# Side-chain substitutions at a nanobody interface with a bacterial Smr domain

A largely helical surface that mixes hydrocarbon with charge poses a chemical problem: a binder must cover the nonpolar groups without stranding the charged ones away from water. The site considered here, on a bacterial Smr domain-containing protein, places leucine, isoleucine and aromatic side chains among acidic and basic ones. All structures and outcomes come from computational prediction of the interface, not from measurement.

Target sequence: MKPNIISIDLHIEKIAKGYRSFAPADSLIYQLELFERTLQSNRFNKGKKIDFVHGSGKGTLRTELIKMLQQKFPGFIYEDAPFATYGYQGALRVTIR

Starting nanobody sequence: QVQLVESGGRLVQTGGSLRLSCAASGDIPSIRSMGWFRQAPGKEREFVAAILLLLGTTYYADSVAGRFTISRDNAKNTVALQMNSLKPEDTAIYYCAARVFRDRGTFTYYWGQGTQVTVSS

Computed backbone of the complex, before any changes:
């Protein structure tokens, strides 16, 4: 069966209608909540790949996504998603295991 | 719809430890995350720590990472903040906060009344 790769954009302006009123910690926590729920809801879809677009800023979101994977989803595989599609470290590809 | 009650704030000496507690009541299933903020006199309220209630994922401000630990007790609907290696700069009113999902892409904060932590030299 061919892998089905879904792309989810985690940029705060894409996922939160009220983002303009968010303090930086609010944005990060909201993004982490969405990431956690997405992985948890897909935990039985072994082999599924999901690309999480986090942007190329200071890397704070990317760092926290990786931390959560290591702490709460230690069996999942992750890598930077293809440069040609997302740019340098613009998205994190997670494989459900 | 959510009520939060903090406890545990007091005067402690530099280098000491303190455990804050926050009890939640009301619409508990709607809470997505809980956390702590603090506000020192003349300063803006700042984020301290959060715990995501789905899986217990934690996140800390850089200023407290390694010294503070947020945890939860699911049986009592409480969240605790264990504060070690306290410094005078940690002096503040500590507020418990809960984030509740409203609709697509929005949330509401509920706040406790605050508990005073004072760290003396």
């Amino acid at each position: 069966m061919k892998p089905n790769i879904i792309s989810i954009d985690l940029h705060i302006e894409k996922i939160a209608k009220g983002y303009r009123s968010f303090a930086p910690a609010d944005s990060l926590i909201y993004q982490l909540e969405l990431f956690e729920r997405t992985l948890q809801s897909n935990r039985f879809n072994k082999g599924k790949k999901i690309d999480f677009v986090h942007g190329s800023g200071k890397g704070t979101l990317r760092t926290e996504l990786i931390k959560m994977l290591q702490q709460k989803f230690p069996g999942f595989i992750y890598e930077d998603a293809p440069f040609a599609t997302y740019g340098y470290q613009g998205a994190l590809r997670v494989t459900i295991r | 719809q959510v009520q939060l009650v903090e406890s545990g704030g007091r005067l402690v000496q530099t280098g000491g430890s303190l455990r804050l507690s926050c009890a939640a009541s009301g619409d508990i299933p709607s809470i997505r995350s809980m956390g702590w903020f603090r506000q020192a006199p003349g300063k803006e309220r700042e984020f301290v720590a959060a715990i995501l209630l789905l899986l217990g994922t934690t996140y800390y401000a850089d200023s407290v990472a390694g010294r503070f630990t947020i945890s939860r007790d699911n049986a009592k609907n409480t969240v605790a903040l264990q504060m070690n290696s306290l410094k005078p700069e940690d002096t503040a009113i500590y507020y418990c906060a809960a984030r509740v999902f409203r609709d697509r892409g929005t949330f509401t904060y509920y706040w406790g009344q605050g508990t005073q932590v004072t760290v003396s030299s």

Numbering is sequential along each chain and follows no antibody scheme. Substitutions are always in the binder, and target residues are labelled as such. Each step modifies the reference, the best design so far, and is compared with it.

## CDR1 and the neighbouring CDR2 loop

Relative to the starting design, S to T at position 33 in CDR1 strengthens the predicted association. Serine hydrogen-bonds to target E33; threonine keeps that bond and also packs against target I29, while binder Y59 gains contact with target L32. The added methyl group plausibly suits a spot where an acid adjoins a hydrophobic residue. The T33 design becomes the reference.

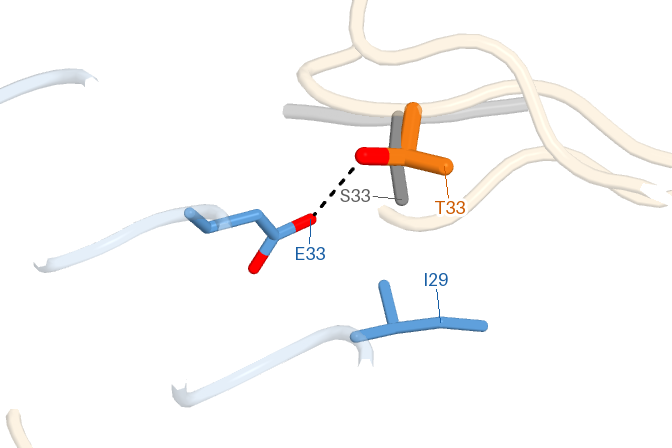
S to T at position 33 beside target I29 and E33, with the old side chain in gray, the new one in orange and target residues in blue. Only one of the repeated predictions is pictured each time, with dashes for its possible hydrogen bonds; the text follows the consensus of the predictions, so the two can differ.

In the next step, R to E at position 32 with G to N at position 56 is predicted to weaken binding greatly. Binder R32 lies against the like-charged target R37, so an acid might seem a natural replacement, but target E33 is also close. Binder G56, in CDR2, only grazes target E36 and K72. The variant has no reliable pose, so neither substitution can be singled out, and both are discarded.

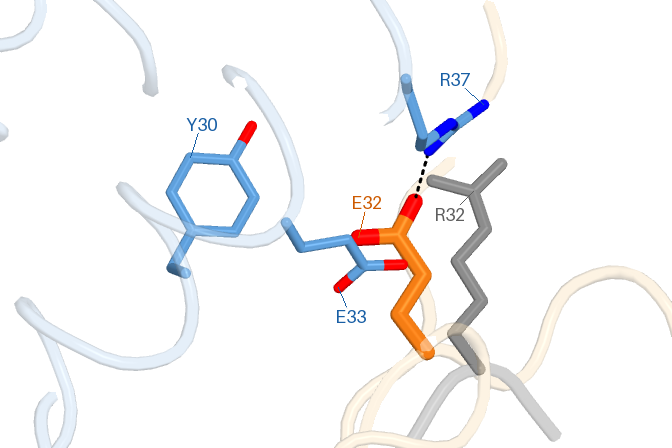
R to E at position 32, with target Y30, E33 and R37.

The combination of T to N at position 33 and T to H at position 57 falls far below the reference in the predictions. Asparagine still hydrogen-bonds to target E33 but no longer touches target I29. Histidine rests against target K67, M68 and K72, giving up the hydrogen bond from binder T57 to target E36. Binder R99 also loses a salt bridge with target E33. Either small hydroxyl-bearing residue may matter, and both stay.

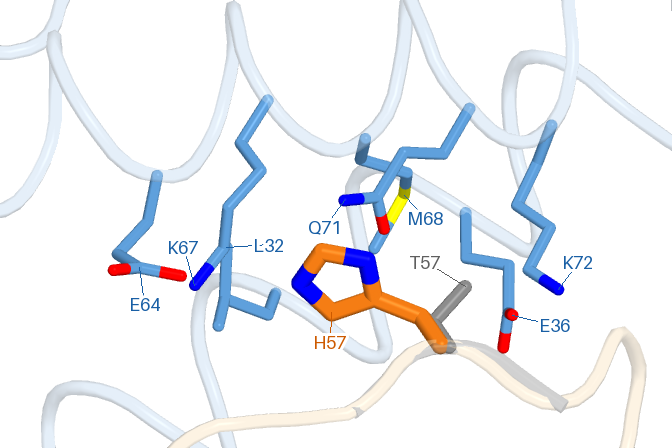
T to H at position 57, with target residues including E36, K67, M68 and K72.

## CDR3 and the central hydrophobic patch

With F to L at position 107 and Y to K at position 109, both in CDR3, predicted binding improves. Leucine contacts target F22 and D26, as phenylalanine does. Lysine replaces the tyrosine hydrogen bond to target D26 with a salt bridge, which may offset the loss of the bonds from binder T33 and R99 to target E33. The gain belongs to the pair, and both substitutions enter the reference.

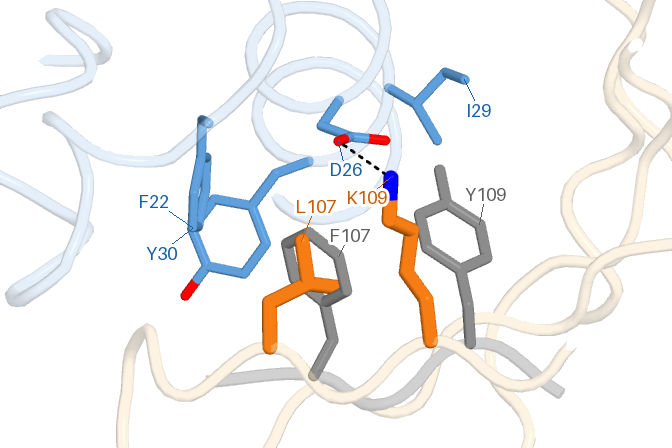
F to L at position 107 and Y to K at position 109, with target F22, D26, I29 and Y30.

Modelling suggests that the binder loses much of its affinity upon A to H at position 50 and L to I at position 54, both in CDR2. Histidine touches target I29 as alanine does, but framework F47 loses its own contact with that residue, possibly through crowding. Isoleucine, which branches nearer the backbone than leucine, keeps target R37 and Q40 but loses E36. Neither substitution is retained.

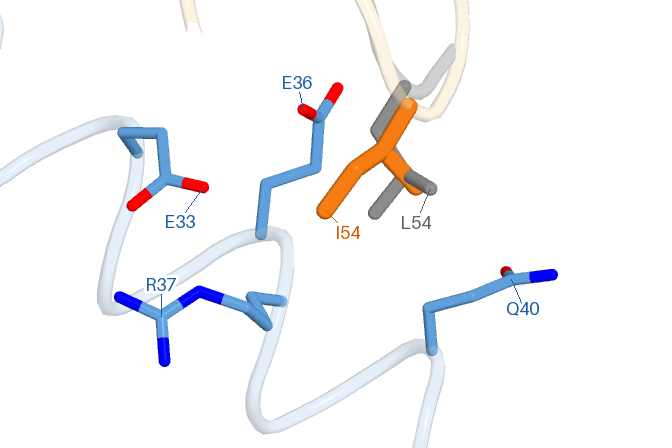
L to I at position 54, with target E33, E36, R37 and Q40.

Relative to the reference, R to G at position 104 with L to F at position 107 leaves the predicted association essentially unaltered. Binder R104 makes only glancing contacts; with glycine there, the backbones of binder residues 104 and 105 hydrogen-bond to the backbone of target K17. Phenylalanine covers the same target F22 and D26 as leucine, and binder K109 stops packing on D26. The new bonds bring no evident net benefit, and the reference stands.

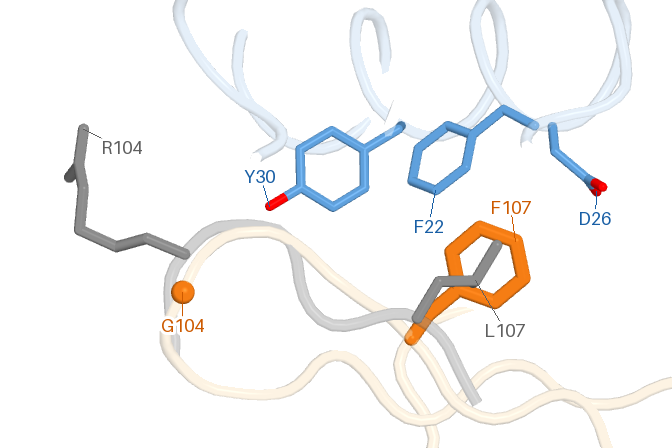
L to F at position 107 and R to G at position 104, with target F22, D26 and Y30.

On its own, Y to W at position 59 in CDR2 is predicted to weaken binding sharply. Tyrosine spans target L28 and E64. Tryptophan keeps L28 but trades E64 for target A25 and I29, which binder F47 already contacts in the starting design. The phenol may fit this boundary between hydrocarbon and acid better than the bulkier indole does. Y59 stays.

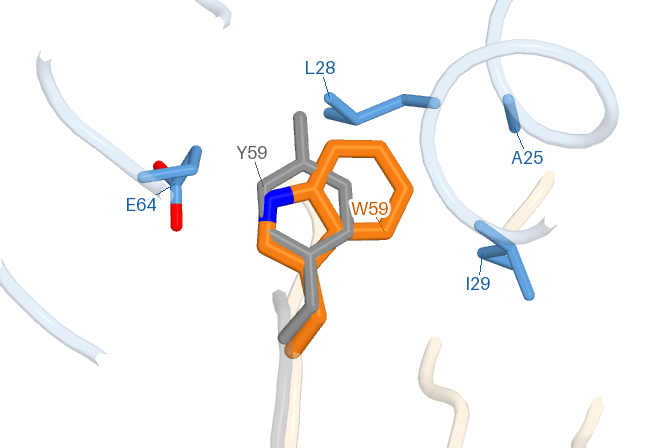
Y to W at position 59, with target A25, L28, I29 and E64.

The predictions place T to F at position 108 about level with the reference. Threonine has no persistent target contact, whereas phenylalanine packs against target I29. Binder T33 and R99 both leave I29 and bond to target E33, with R99 giving up a salt bridge to target D26. This looks like an exchange of comparable contacts, and the reference is unchanged.

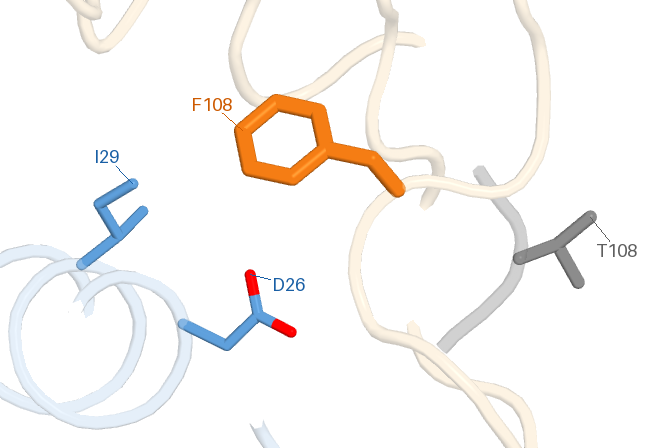
T to F at position 108, with target D26 and I29 and the old binder superposed on the new pose.

For the variant combining L to F at position 107 with T to F at position 108, binding probably improves. F108 again meets target I29, and binder T33 and R99 again turn to target E33. F107 now reaches target I29 and Y30 in addition to the F22 and D26 that leucine contacts. Neither substitution gives a gain in its earlier setting, which suggests that the adjacent rings cooperate in covering this patch. Both enter the reference.

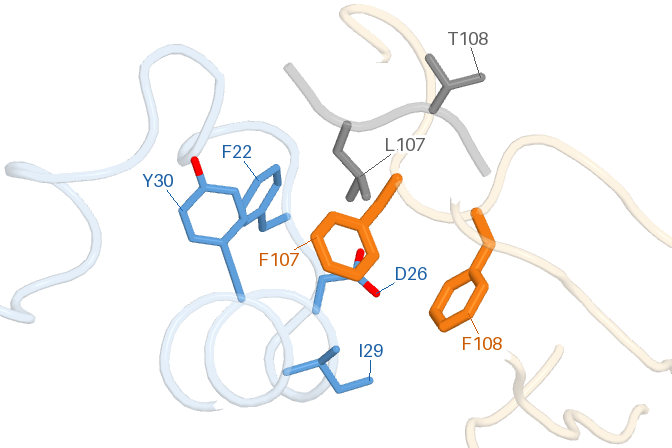
L to F at position 107 and T to F at position 108, with target F22, D26, I29 and Y30.

## Contacts along the acidic helix face

Modelling indicates a large loss of affinity upon L to N at position 52 and G to E at position 56. Binder L52 lies across target L32, E33 and E36, while G56 skims target E36 and K72. No dependable pose emerges for the variant. Removing hydrocarbon from L32 and adding an acid near E36 are both plausible costs, but they cannot be separated. The reference stands.

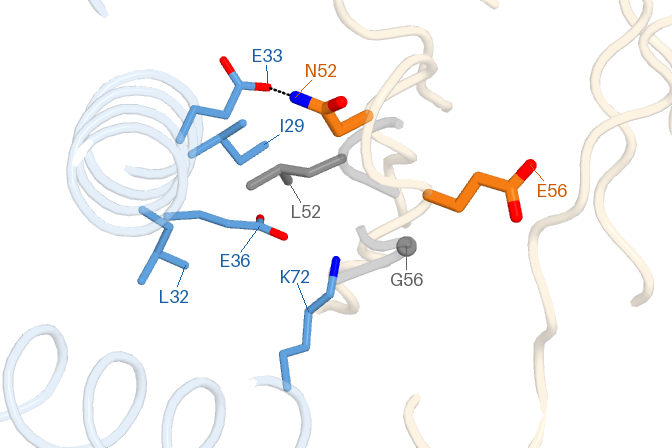
L to N at position 52 and G to E at position 56, with target I29, L32, E33, E36 and K72.

Relative to the reference, R to K at position 99 in CDR3 greatly weakens the predicted association. Both residues pack against target E33 and form a salt bridge with it, but only arginine also lies against target Y30. Positive charge alone therefore seems insufficient: the flat guanidinium group may serve the acid and the aromatic ring at once. R99 is kept.

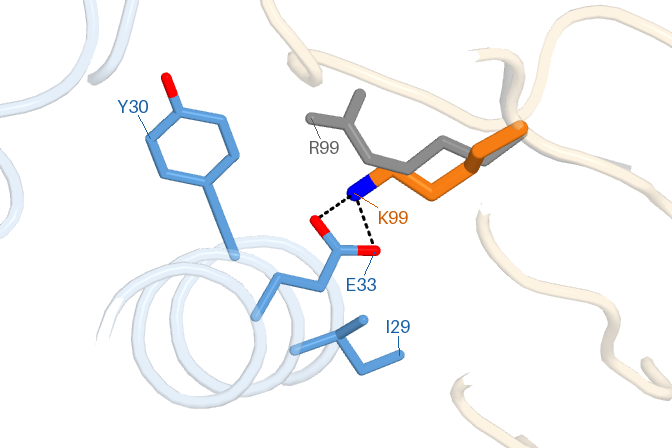
R to K at position 99, with target I29, Y30 and E33.

Together, L to K at position 55 and R to S at position 99 are predicted to weaken binding severely. Binder L55 packs among target E36, Q40, K72 and F73, and its backbone hydrogen-bonds to K72. Lysine would bring like charge toward K72, and serine is too short to reproduce the arginine contacts with target Y30 and E33. These remain inferences, because the pose is uncertain. Both substitutions are dropped.

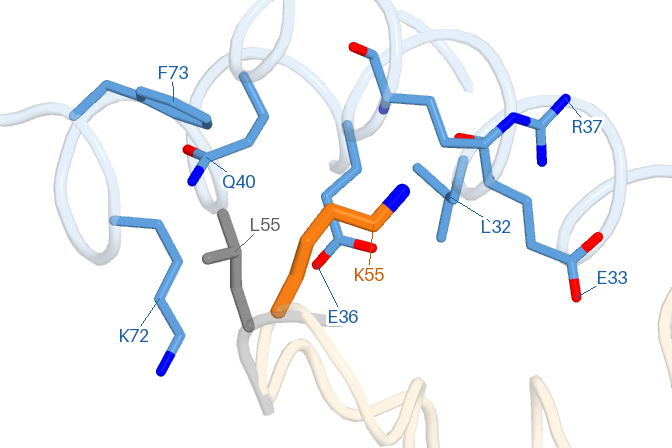
L to K at position 55, with target residues including E36, Q40, K72 and F73 and the variant superposed on the earlier design's pose.

The pairing of L to D at position 55 with G to Q at position 56 ranks far below the reference in the predictions. Again the binder cannot be placed reliably. Aspartate could complement target K72, but it would also approach target E36 and remove nonpolar cover from target F73. Neither charge fares well at position 55, nor any side chain tried at 56, although each is seen only alongside another substitution. L55 and G56 remain.

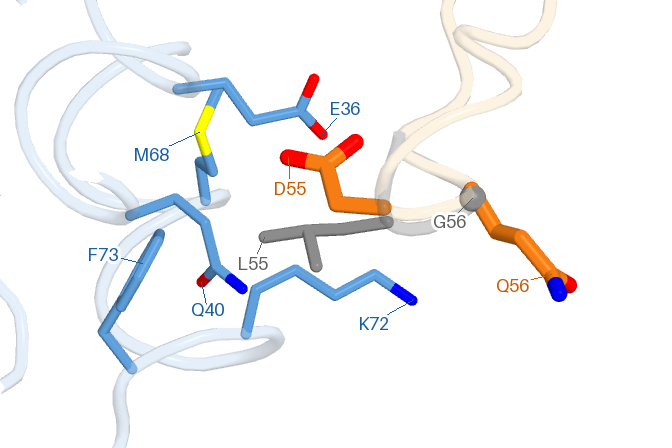
L to D at position 55 and G to Q at position 56, with target E36, Q40, M68, K72 and F73 and the variant superposed on the earlier design's pose.

## CDR3 beside target F22

With F to W at position 107, binding probably deteriorates markedly. Tryptophan keeps target F22 and D26 and adds target S21, but loses the I29 and Y30 contacts of phenylalanine. The larger ring system apparently sits toward the edge of the patch, so aromatic character alone seems not to suffice. The reference is retained.

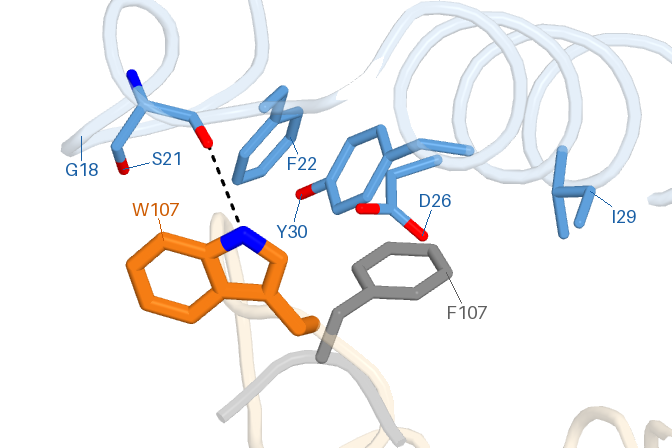
F to W at position 107, with target residues including S21, F22, D26, I29 and Y30.

Modelling points to a steep loss of affinity upon L to H at position 54 and F to K at position 107. Of target E36, R37 and Q40, histidine keeps only Q40. Lysine contacts target F22 and D26 without forming a salt bridge, and leaves target I29 and Y30. Packing thins in both loops, so either substitution may contribute, and neither is adopted.

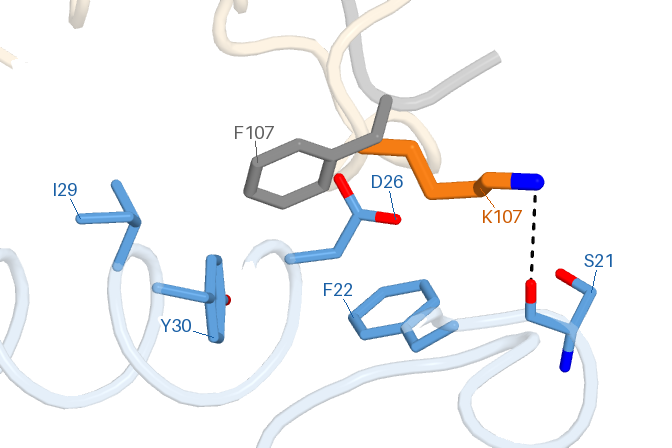
F to K at position 107, with target S21, F22, D26, I29 and Y30.

Relative to the reference, T to S at position 33 with F to R at position 107 weakens the predicted association considerably. Serine loses the hydrogen bond to target E33 and makes only marginal contact. Arginine, like lysine, touches target F22 and D26 but not I29 or Y30. A new backbone hydrogen bond from binder F108 to target D26 apparently does not compensate, and the reference stands.

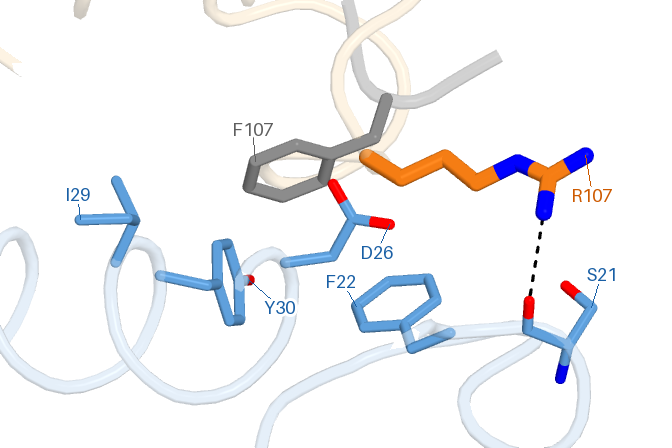
F to R at position 107, with target S21, F22, D26, I29 and Y30.

As a single substitution, F to Q at position 107 is predicted to weaken binding. Glutamine retains only target F22, while binder T106 takes up contacts with target D26 and Y30. That partial replacement may explain why the loss is smaller than with tryptophan, even though glutamine itself touches less. F107 stays.

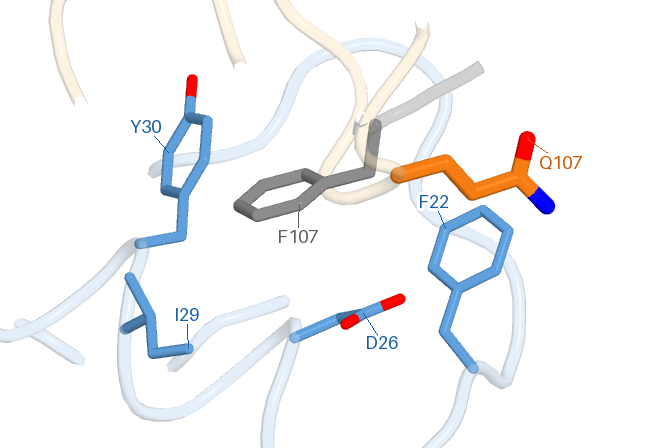
F to Q at position 107, with target F22, D26, I29 and Y30.

## Requirements of the site

The best design overall differs from the start by S to T at position 33, T to F at position 108 and Y to K at position 109; position 107 has returned to phenylalanine. It is predicted to bind far better than the start, with a confidently modelled interface.

Final sequence: QVQLVESGGRLVQTGGSLRLSCAASGDIPSIRTMGWFRQAPGKEREFVAAILLLLGTTYYADSVAGRFTISRDNAKNTVALQMNSLKPEDTAIYYCAARVFRDRGTFFKYWGQGTQVTVSS

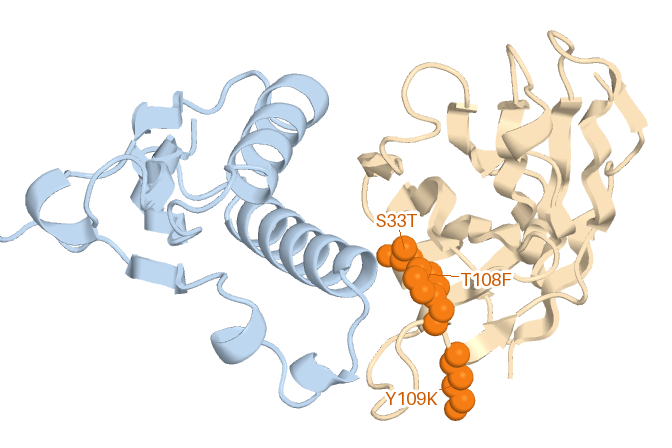
The final complex, with the target in pale blue, the binder in pale orange and side chains that differ from the start as orange spheres.

The predictions favor phenylalanines at binder positions 107 and 108 over the patch formed by target F22, D26, I29 and Y30, with binder F47 and a small A50 also covering I29. At target E33 they favor threonine at position 33 as a hydrogen-bond donor and arginine at 99, which also reaches target Y30. Binder R32 forms a further salt bridge to E33 despite the nearby target R37. Lysine at 109 is less firmly supported, since it enters in a pair and is not among the final interface contacts.

In CDR2, the favored arrangement keeps leucines at 52, 54 and 55 along target L32, E36, Q40 and F73, glycine at 56, threonine at 57 bonded to target E36, and tyrosine at 59 against target L28, L32 and E64. Apart from position 59, this evidence comes from paired substitutions.

The clearest substitutions to avoid are tryptophan at 59 or 107, lysine at 99 and glutamine at 107. With less certainty, the predictions also disfavor charge at 107, polar or charged replacements for the CDR2 leucines, and added bulk at 50, 56 or 57. A neighbouring charge on this target is not, by itself, a good reason to give up a well-fitted hydrophobic side chain.